# Designing a minibinder for a nuclear transport factor 2 family protein

The target is a nuclear transport factor 2 family protein from a Dehalococcoidia bacterium.

Target sequence: MSQDEDRIAMLRRLYEAFNRRDIDAVLPMLTEDIDWPNMMERTRAVGHDEVRAYWEYQFTQVSPNVEPVAFEIDEDRVLVAVHQVIRALDGSIRSNTHIAHAYAFDGPLIASMHVYANMDDAWAGED

Starting binder: MLEEFLEFLEELGLPFFYEEKVDFLREQFGDKITDEEIEEILKLYFKYRYTLYIEKDEEKAEEIFEEAYKLYLKIKNK

Predicted structure:
């Protein structure tokens, strides 16, 4: 089993856990100094406590669902094409987009994530 | 007027992305609002929501709400 296959399998489990709001299942996949985007405030959540706080806040405001569509490997990065639907808590759609996530790995764990408008931008971008 | 401010906060909260909220503020106030005031309003807005929904500190949230309202009125009355 290759490292690339393990990383992709982990990311599929990450999206499944996120979509069911299982923050406790996701945090062990992240390094202690994880650098994660806060797209609501245009900031970064750094470390497990800040990522948990950001996700808990997000879930009080909206109901996101993120489905991975495709995975591409760039050395220690995995680039993911995703279909993101964000609903208000009353069920109405607030956002329905196809975007890209770029995950930088440090060994078996995710060290950072960045959001791009599409896969081409994710390929061009650097951490 | 307080009722108008409450409607403003509700509308500011509708878009998910930060940049969409920036666009709303520019549309709402036009030339009256500066980039610095946009950043200040949004910082107060997020601090208010976090204090209310996560910290659940109503007294602190009320203080932040009043600060945001004061800035709103200052911009509106330019």
């Amino acid at each position: 089993m290759s490292q690339d296959e393990d990383r992709i399998a982990m990311l599929r489990r990450l999206y499944e856990a996120f979509n069911r709001r299982d923050i406790d299942a996701v945090l062990p996949m992240l390094t202690e100094d994880i650098d994660w985007p806060n797209m609501m405030e245009r900031t970064r959540a750094v470390g497990h406590d800040e990522v948990r706080a950001y996700w808990e806040y997000q879930f009080t405001q909206v109901s996101p669902n993120v489905e991975p569509v495709a995975f591409e490997i760039d050395e220690d990065r995995v680039l993911v094409a995703v279909h993101q639907v964000i609903r208000a808590l009353d069920g109405s759609i607030r956002s329905n987009t196809h975007i890209a996530h770029a995950y930088a790995f440090d060994g078996p764990l995710i060290a950072s994530m960045h959001v791009y408008a599409n896969m081409d931008d994710a390929w061009a971008g650097e951490d | 007027m307080l009722e108008e401010f409450l409607e403003f906060l509700e509308e500011l909260g509708l878009p998910f992305f930060y940049e969409e909220k920036v666009d709303f503020l520019r549309e709402q106030f036009g030339d009256k609002i500066t980039d610095e005031e946009i950043e200040e309003i949004l910082k107060l807005y997020f601090k208010y929501r976090y204090t209310l929904y996560i910290e659940k500190d109503e007294e602190k949230a009320e203080e932040i709400f009043e600060e945001a309202y004061k800035l709103y009125l200052k911009i509106k009355n330019k």

All structures and binding outcomes here are computed, reflecting a model's assessment of the interface rather than any laboratory measurement.

## Candidate 1: L14I

L14I is predicted to strengthen binding and enters the working design. Leu14, in the binder's first helix, only grazes the target's Arg94, whereas isoleucine rests against it. Branching closer to the backbone may put its carbons within better reach of the arginine's long side chain.

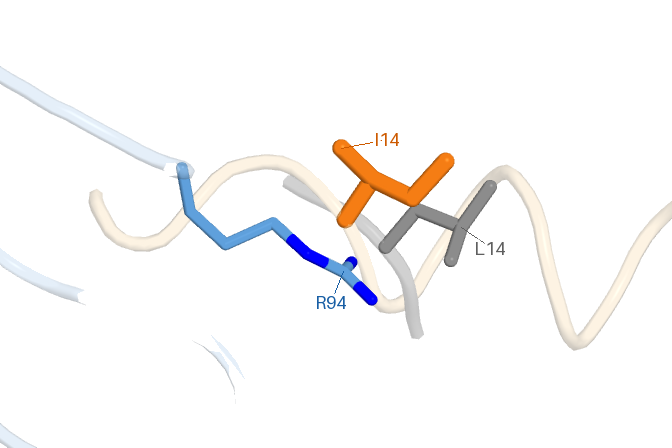
L14I beside target Arg94, with the old side chain in gray, the new one in orange and the target in blue. Here and below, any dashes link polar atoms that lie close in one sampled model; the discussion ignores those that don't recur across predictions.

## Candidate 2: F16W, Y18I and R49L

Together, F16W, Y18I and R49L rank far lower and are discarded. In the working design, Phe16 nestles among target Met40, Gln58, Val62 and Ile86, Tyr18 lies along target Met39 to Arg42, and Arg49 meets target Tyr57 and Gln61. The mutant cannot be placed reliably, and the loss cannot be assigned to any one mutation.

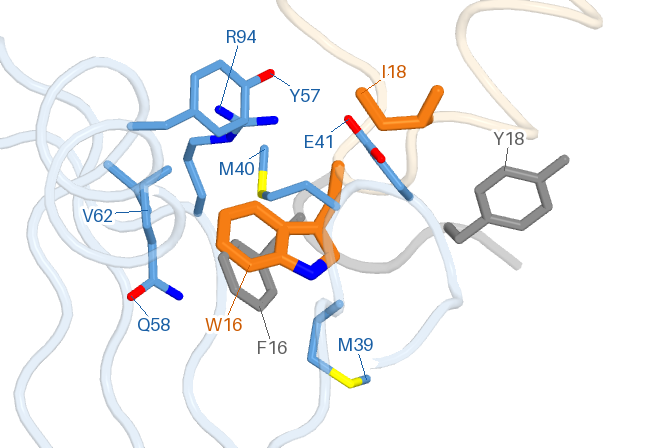
F16W and Y18I, with target residues including Met40, Glu41, Gln58 and Val62.

## Candidate 3: R49V

With R49V alone, computed binding drops sharply, so arginine stays. From the binder's third helix, Arg49 leans on target Tyr57 and hydrogen-bonds to target Gln61. Valine cannot form that bond and probably lacks the reach, though the mutant's placement is too uncertain to inspect.

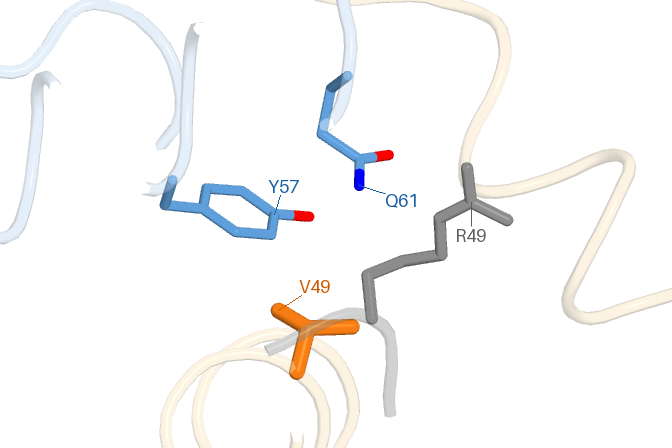
R49V near target Tyr57 and Gln61.

## Candidate 4: R49K

R49K ranks higher and is carried forward. Lysine is also long and positively charged, and it keeps both the contact with target Tyr57 and the hydrogen bond to target Gln61. These unchanged contacts do not explain its advantage.

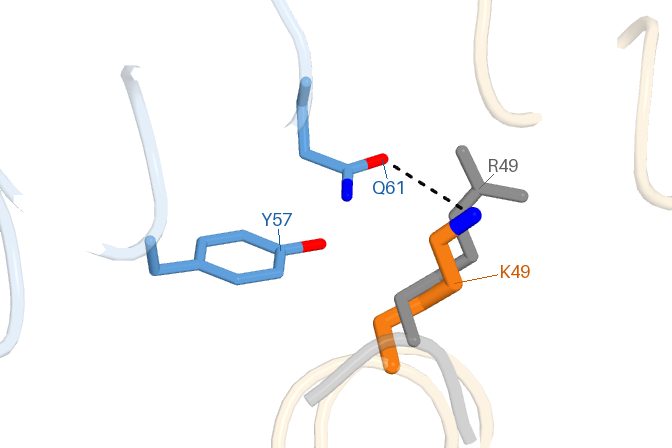
R49K alongside target Tyr57 and Gln61.

## Candidate 5: Y18F

Y18F leaves computed binding about the same, and the working design retains tyrosine. Either ring, on the binder's second helix, sits against target Met40, Glu41 and Arg42, and the backbone-to-backbone hydrogen bond with target Met39 persists. The hydroxyl therefore seems dispensable. Elsewhere, binder Glu39 gains a salt bridge to target Arg42, with no evident net benefit.

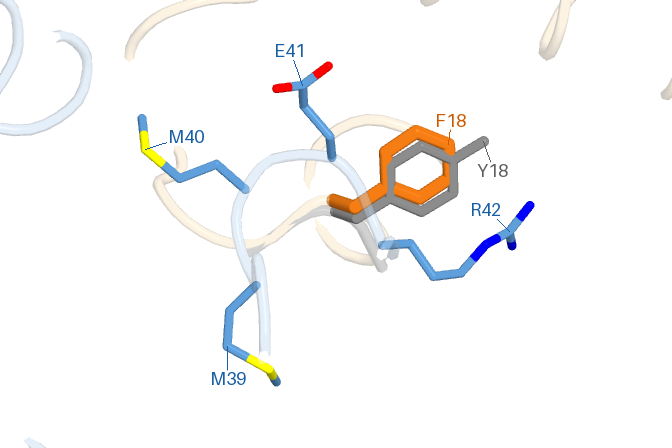
Y18F with the target stretch from Met39 to Arg42.

## Candidate 6: F16L

F16L is predicted to weaken binding greatly and is rejected. Phe16 extends from a binder loop to a largely nonpolar target patch formed by Met40, Gln58, Val62 and Ile86. Leucine yields no dependable bound structure, suggesting that hydrophobicity is not enough and that the patch favors a broad, flat ring.

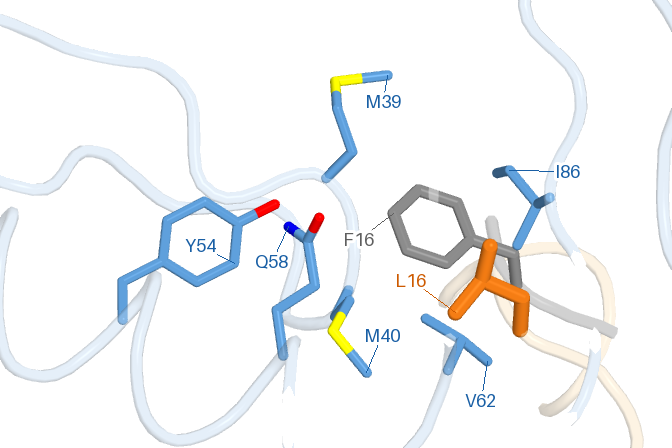
F16L among target residues including Met40, Gln58, Val62 and Ile86.

## Candidate 7: I14K, Y18D and Q28E

The combination of I14K, Y18D and Q28E ranks far lower and is dropped. It puts charges where binder Ile14 meets target Arg94 and binder Tyr18 covers target Met40 to Arg42; binder Gln28 has no lasting target contact. Losing nonpolar surface is a plausible cause, but the mutations are not separated and the complex is uncertain.

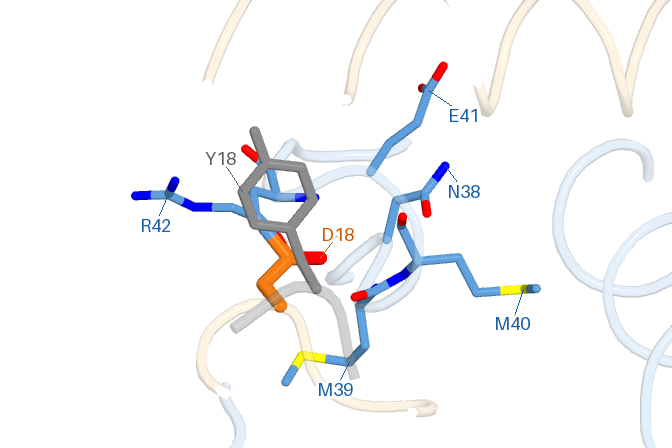
Y18D beside target residues Asn38 through Arg42.

## Candidate 8: Y50N

Computed binding goes down with Y50N, so tyrosine remains. Binder Tyr50 lies against target Glu41 and Tyr57, while asparagine merely brushes Tyr57. The small polar amide apparently cannot cover the surface that the ring does.

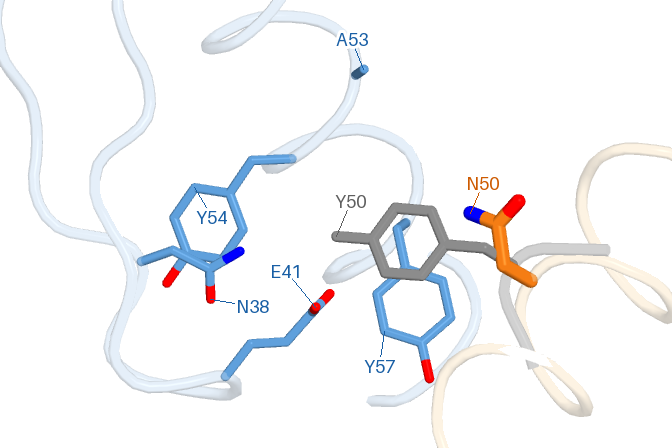
Y50N with target Asn38, Glu41, Ala53, Tyr54 and Tyr57.

## Candidate 9: G13D

G13D raises computed binding and joins the working design. Glycine and aspartate both hydrogen-bond to target Arg94 through the binder's backbone, so no new contact accounts for the gain. A less flexible backbone or a negative charge in the arginine's vicinity might help.

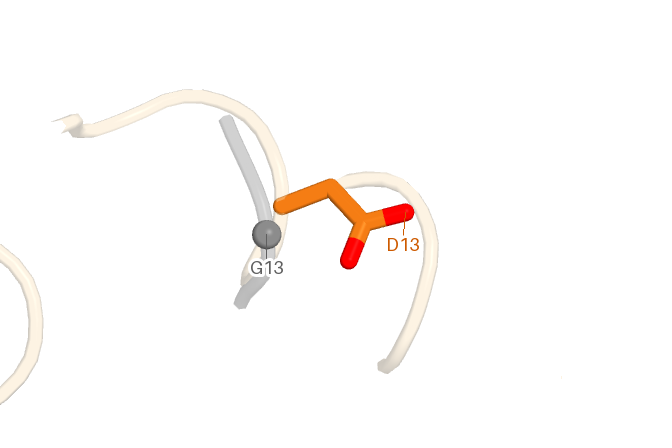
G13D, with no target residue close enough to be drawn.

## Candidate 10: K49R

Restoring arginine with K49R ranks far lower, and lysine is kept. Arginine still touches target Tyr57, but this time makes no hydrogen bond to target Gln61. Binder Glu19 also loses its close packing with target Arg42. Since arginine makes the Gln61 bond in earlier designs, its fit seems to depend on the surrounding sequence.

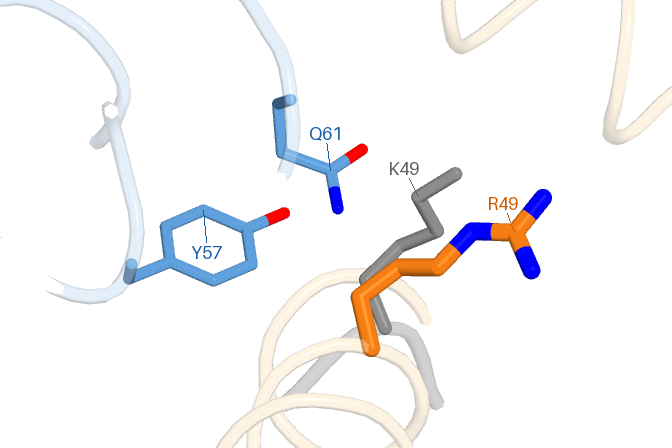
K49R next to target Tyr57 and Gln61.

## Candidate 11: E19L

E19L is predicted to weaken binding and is set aside. Binder Glu19 both rests against target Arg42 and forms a salt bridge with it. Leucine preserves the contact but has no charge to offer, which suggests that the pairing is useful in this design.

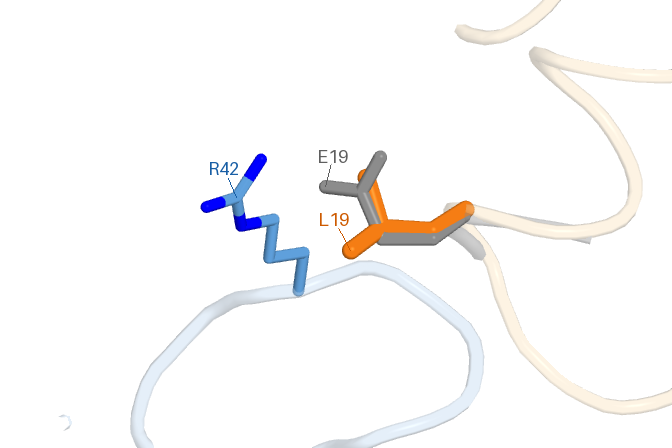
E19L beside target Arg42.

## Candidate 12: Y50P

Y50P sends computed binding far down and is not adopted. Binder Tyr50 now only skims target Tyr57, yet with proline the binder has no reliable placement. Proline lacks the backbone hydrogen that a helix needs, so distortion of the third helix is a likelier cause than the lost contact.

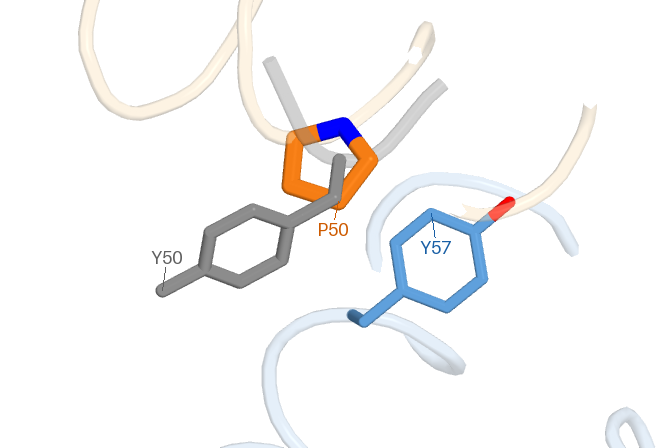
Y50P laid onto the earlier design's pose, near target Tyr57.

## Candidate 13: I54D

I54D ranks far lower, leaving isoleucine in place. Binder Ile54 presses against target Tyr57, whereas aspartate finds no stable partner and the binder shifts. Its Phe16 leaves target Ile86 and picks up Tyr54, Tyr57 and Gln61, its Tyr18 loses target Met40, and its Asp13 loses the bond to target Arg94. A carboxylate seems a poor substitute for hydrocarbon beside the Tyr57 ring.

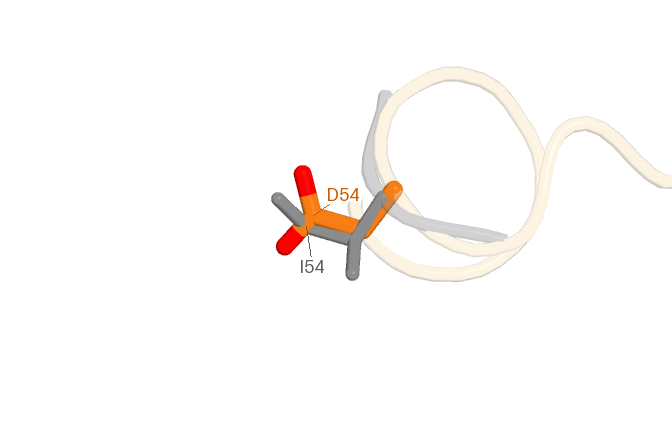
I54D, with the old binder laid onto the new pose and no target residue near enough to draw.

## Candidate 14: K49M

Predicted binding weakens substantially with K49M, so lysine stays. Methionine reaches target Tyr57 but gives up the hydrogen bond to target Gln61. Binder Glu19 also loses its packing against target Arg42, while binder Ile14 gains a backbone hydrogen bond to target Arg94. Position 49 appears to need a hydrogen-bonding tip as well as length.

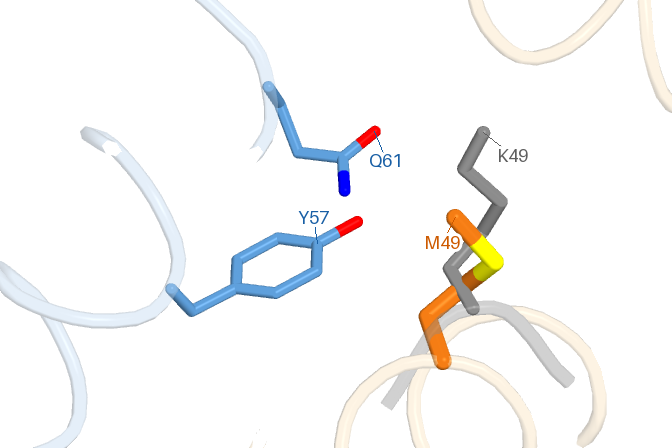
K49M with target Tyr57 and Gln61.

## Candidate 15: D23E, F46Y and Y50W

Computed binding goes up with D23E, F46Y and Y50W, and all three enter the working design. Binder Tyr46 keeps phenylalanine's contacts with target Met40, Glu41 and Tyr57 and adds a hydrogen bond to the Met40 backbone. Where binder Tyr50 only grazes target Tyr57, the larger Trp50 spreads across target Ala53, Tyr54 and Tyr57 and hydrogen-bonds to Glu41.

Binder position 23 has no persistent target contact before or after. The two rings are thus the likelier contributors, although their individual effects are not isolated.

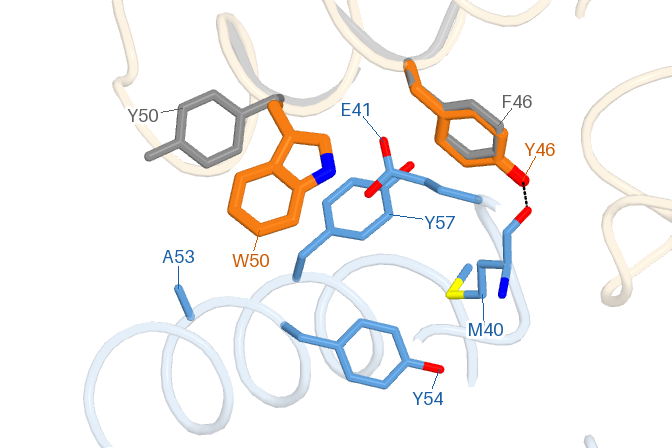
Y50W and F46Y with target Met40, Glu41, Ala53, Tyr54 and Tyr57.

## Candidate 16: I54V

I54V ranks far lower and is rejected. Valine is just one carbon smaller than isoleucine and still touches target Tyr57, so the contacts do not explain a drop this large. The fit may be sensitive to side-chain size.

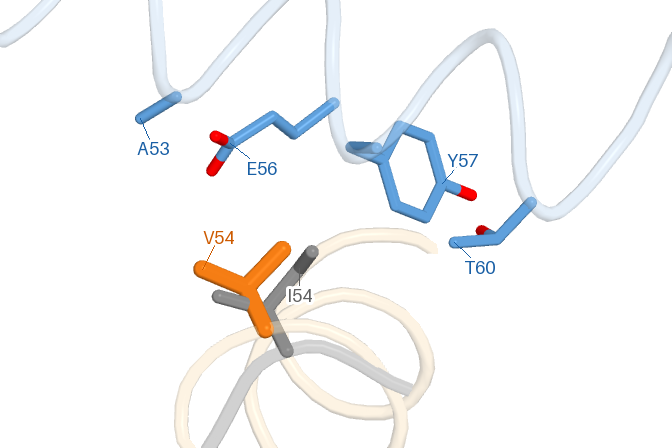
I54V near target Ala53, Glu56, Tyr57 and Thr60.

## Candidate 17: D13E, Y46F and I54Y

Combining D13E, Y46F and I54Y is predicted to weaken binding severely, and none is kept. Phenylalanine lacks the hydroxyl that binder Tyr46 offers the target's Met40 backbone. Tyrosine at binder position 54 might crowd target Tyr57, and glutamate lengthens the residue whose backbone bonds to target Arg94. With three changes and no trustworthy complex, the cause stays open.

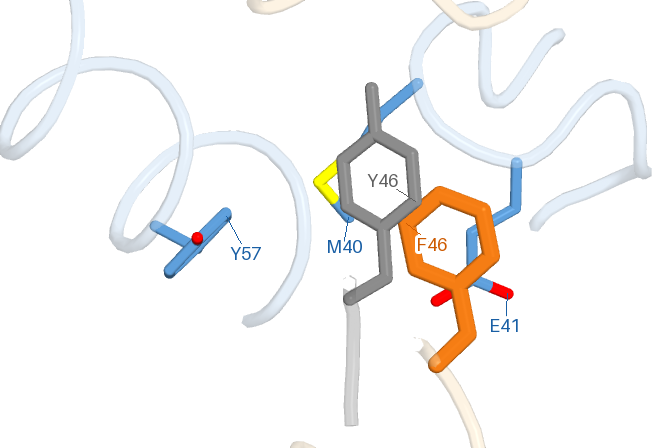
Y46F beside target Met40, Glu41 and Tyr57.

## Candidate 18: Y46W

With Y46W, computed binding falls steeply, so tyrosine is retained. Tryptophan still contacts target Met40, Glu41 and Tyr57 but loses the hydrogen bond to the Met40 backbone. Binder Trp50 also loses its bond to target Glu41, binder Tyr18 parts from target Met40, and binder Tyr53 trades target Thr60 for Tyr57. The bulkier ring seems to unsettle its neighbors.

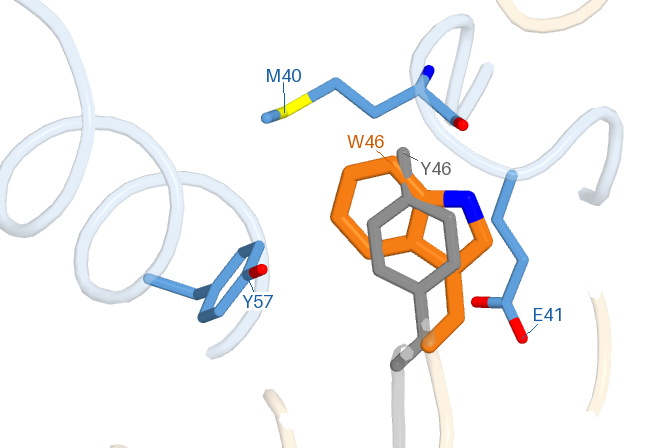
Y46W alongside target Met40, Glu41 and Tyr57.

## The final design

Candidate 15 is the best overall and ranks far higher than the starting binder. It carries G13D, L14I, D23E, F46Y, R49K and Y50W, and its interface is predicted with confidence.

Final sequence: MLEEFLEFLEELDIPFFYEEKVEFLREQFGDKITDEEIEEILKLYYKYKWTLYIEKDEEKAEEIFEEAYKLYLKIKNK

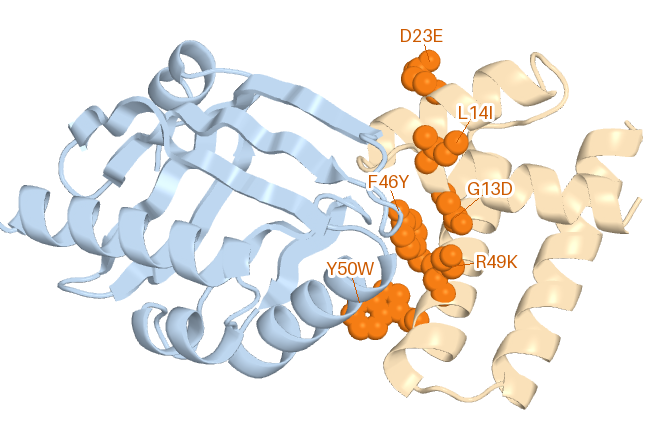
The final complex, with the target in pale blue, the binder in pale orange and side chains that differ from the start as orange spheres.

## What this target wants from a binder

The predictions favor a third helix that gathers around target Tyr57 and combines packing with hydrogen bonds. That means binder Tyr46 bonding to the target's Met40 backbone, Lys49 reaching target Gln61, Trp50 bonding to target Glu41, and Ile54 supplying nonpolar contact. Binder Tyr53 extends this surface to target Thr60.

They also favor phenylalanine at binder position 16, against target Met40, Val62 and Ile86, and either tyrosine or phenylalanine at 18, along target Met39 to Arg42. Binder Phe17 touches target Met39 but is never varied. Near target Arg94, the preferred binder residues are Asp13 and Ile14. Glutamate outranks leucine at 19, although its salt bridge is not among the final contacts.

The predictions disfavor leucine at 16, a short side chain or a lost hydrogen bond at 49, asparagine or proline at 50, tryptophan at 46, and a smaller or acidic residue at 54. Similar chemistry is no guarantee here: even isoleucine to valine at 54, or lysine to arginine at 49, can cost a great deal of computed binding.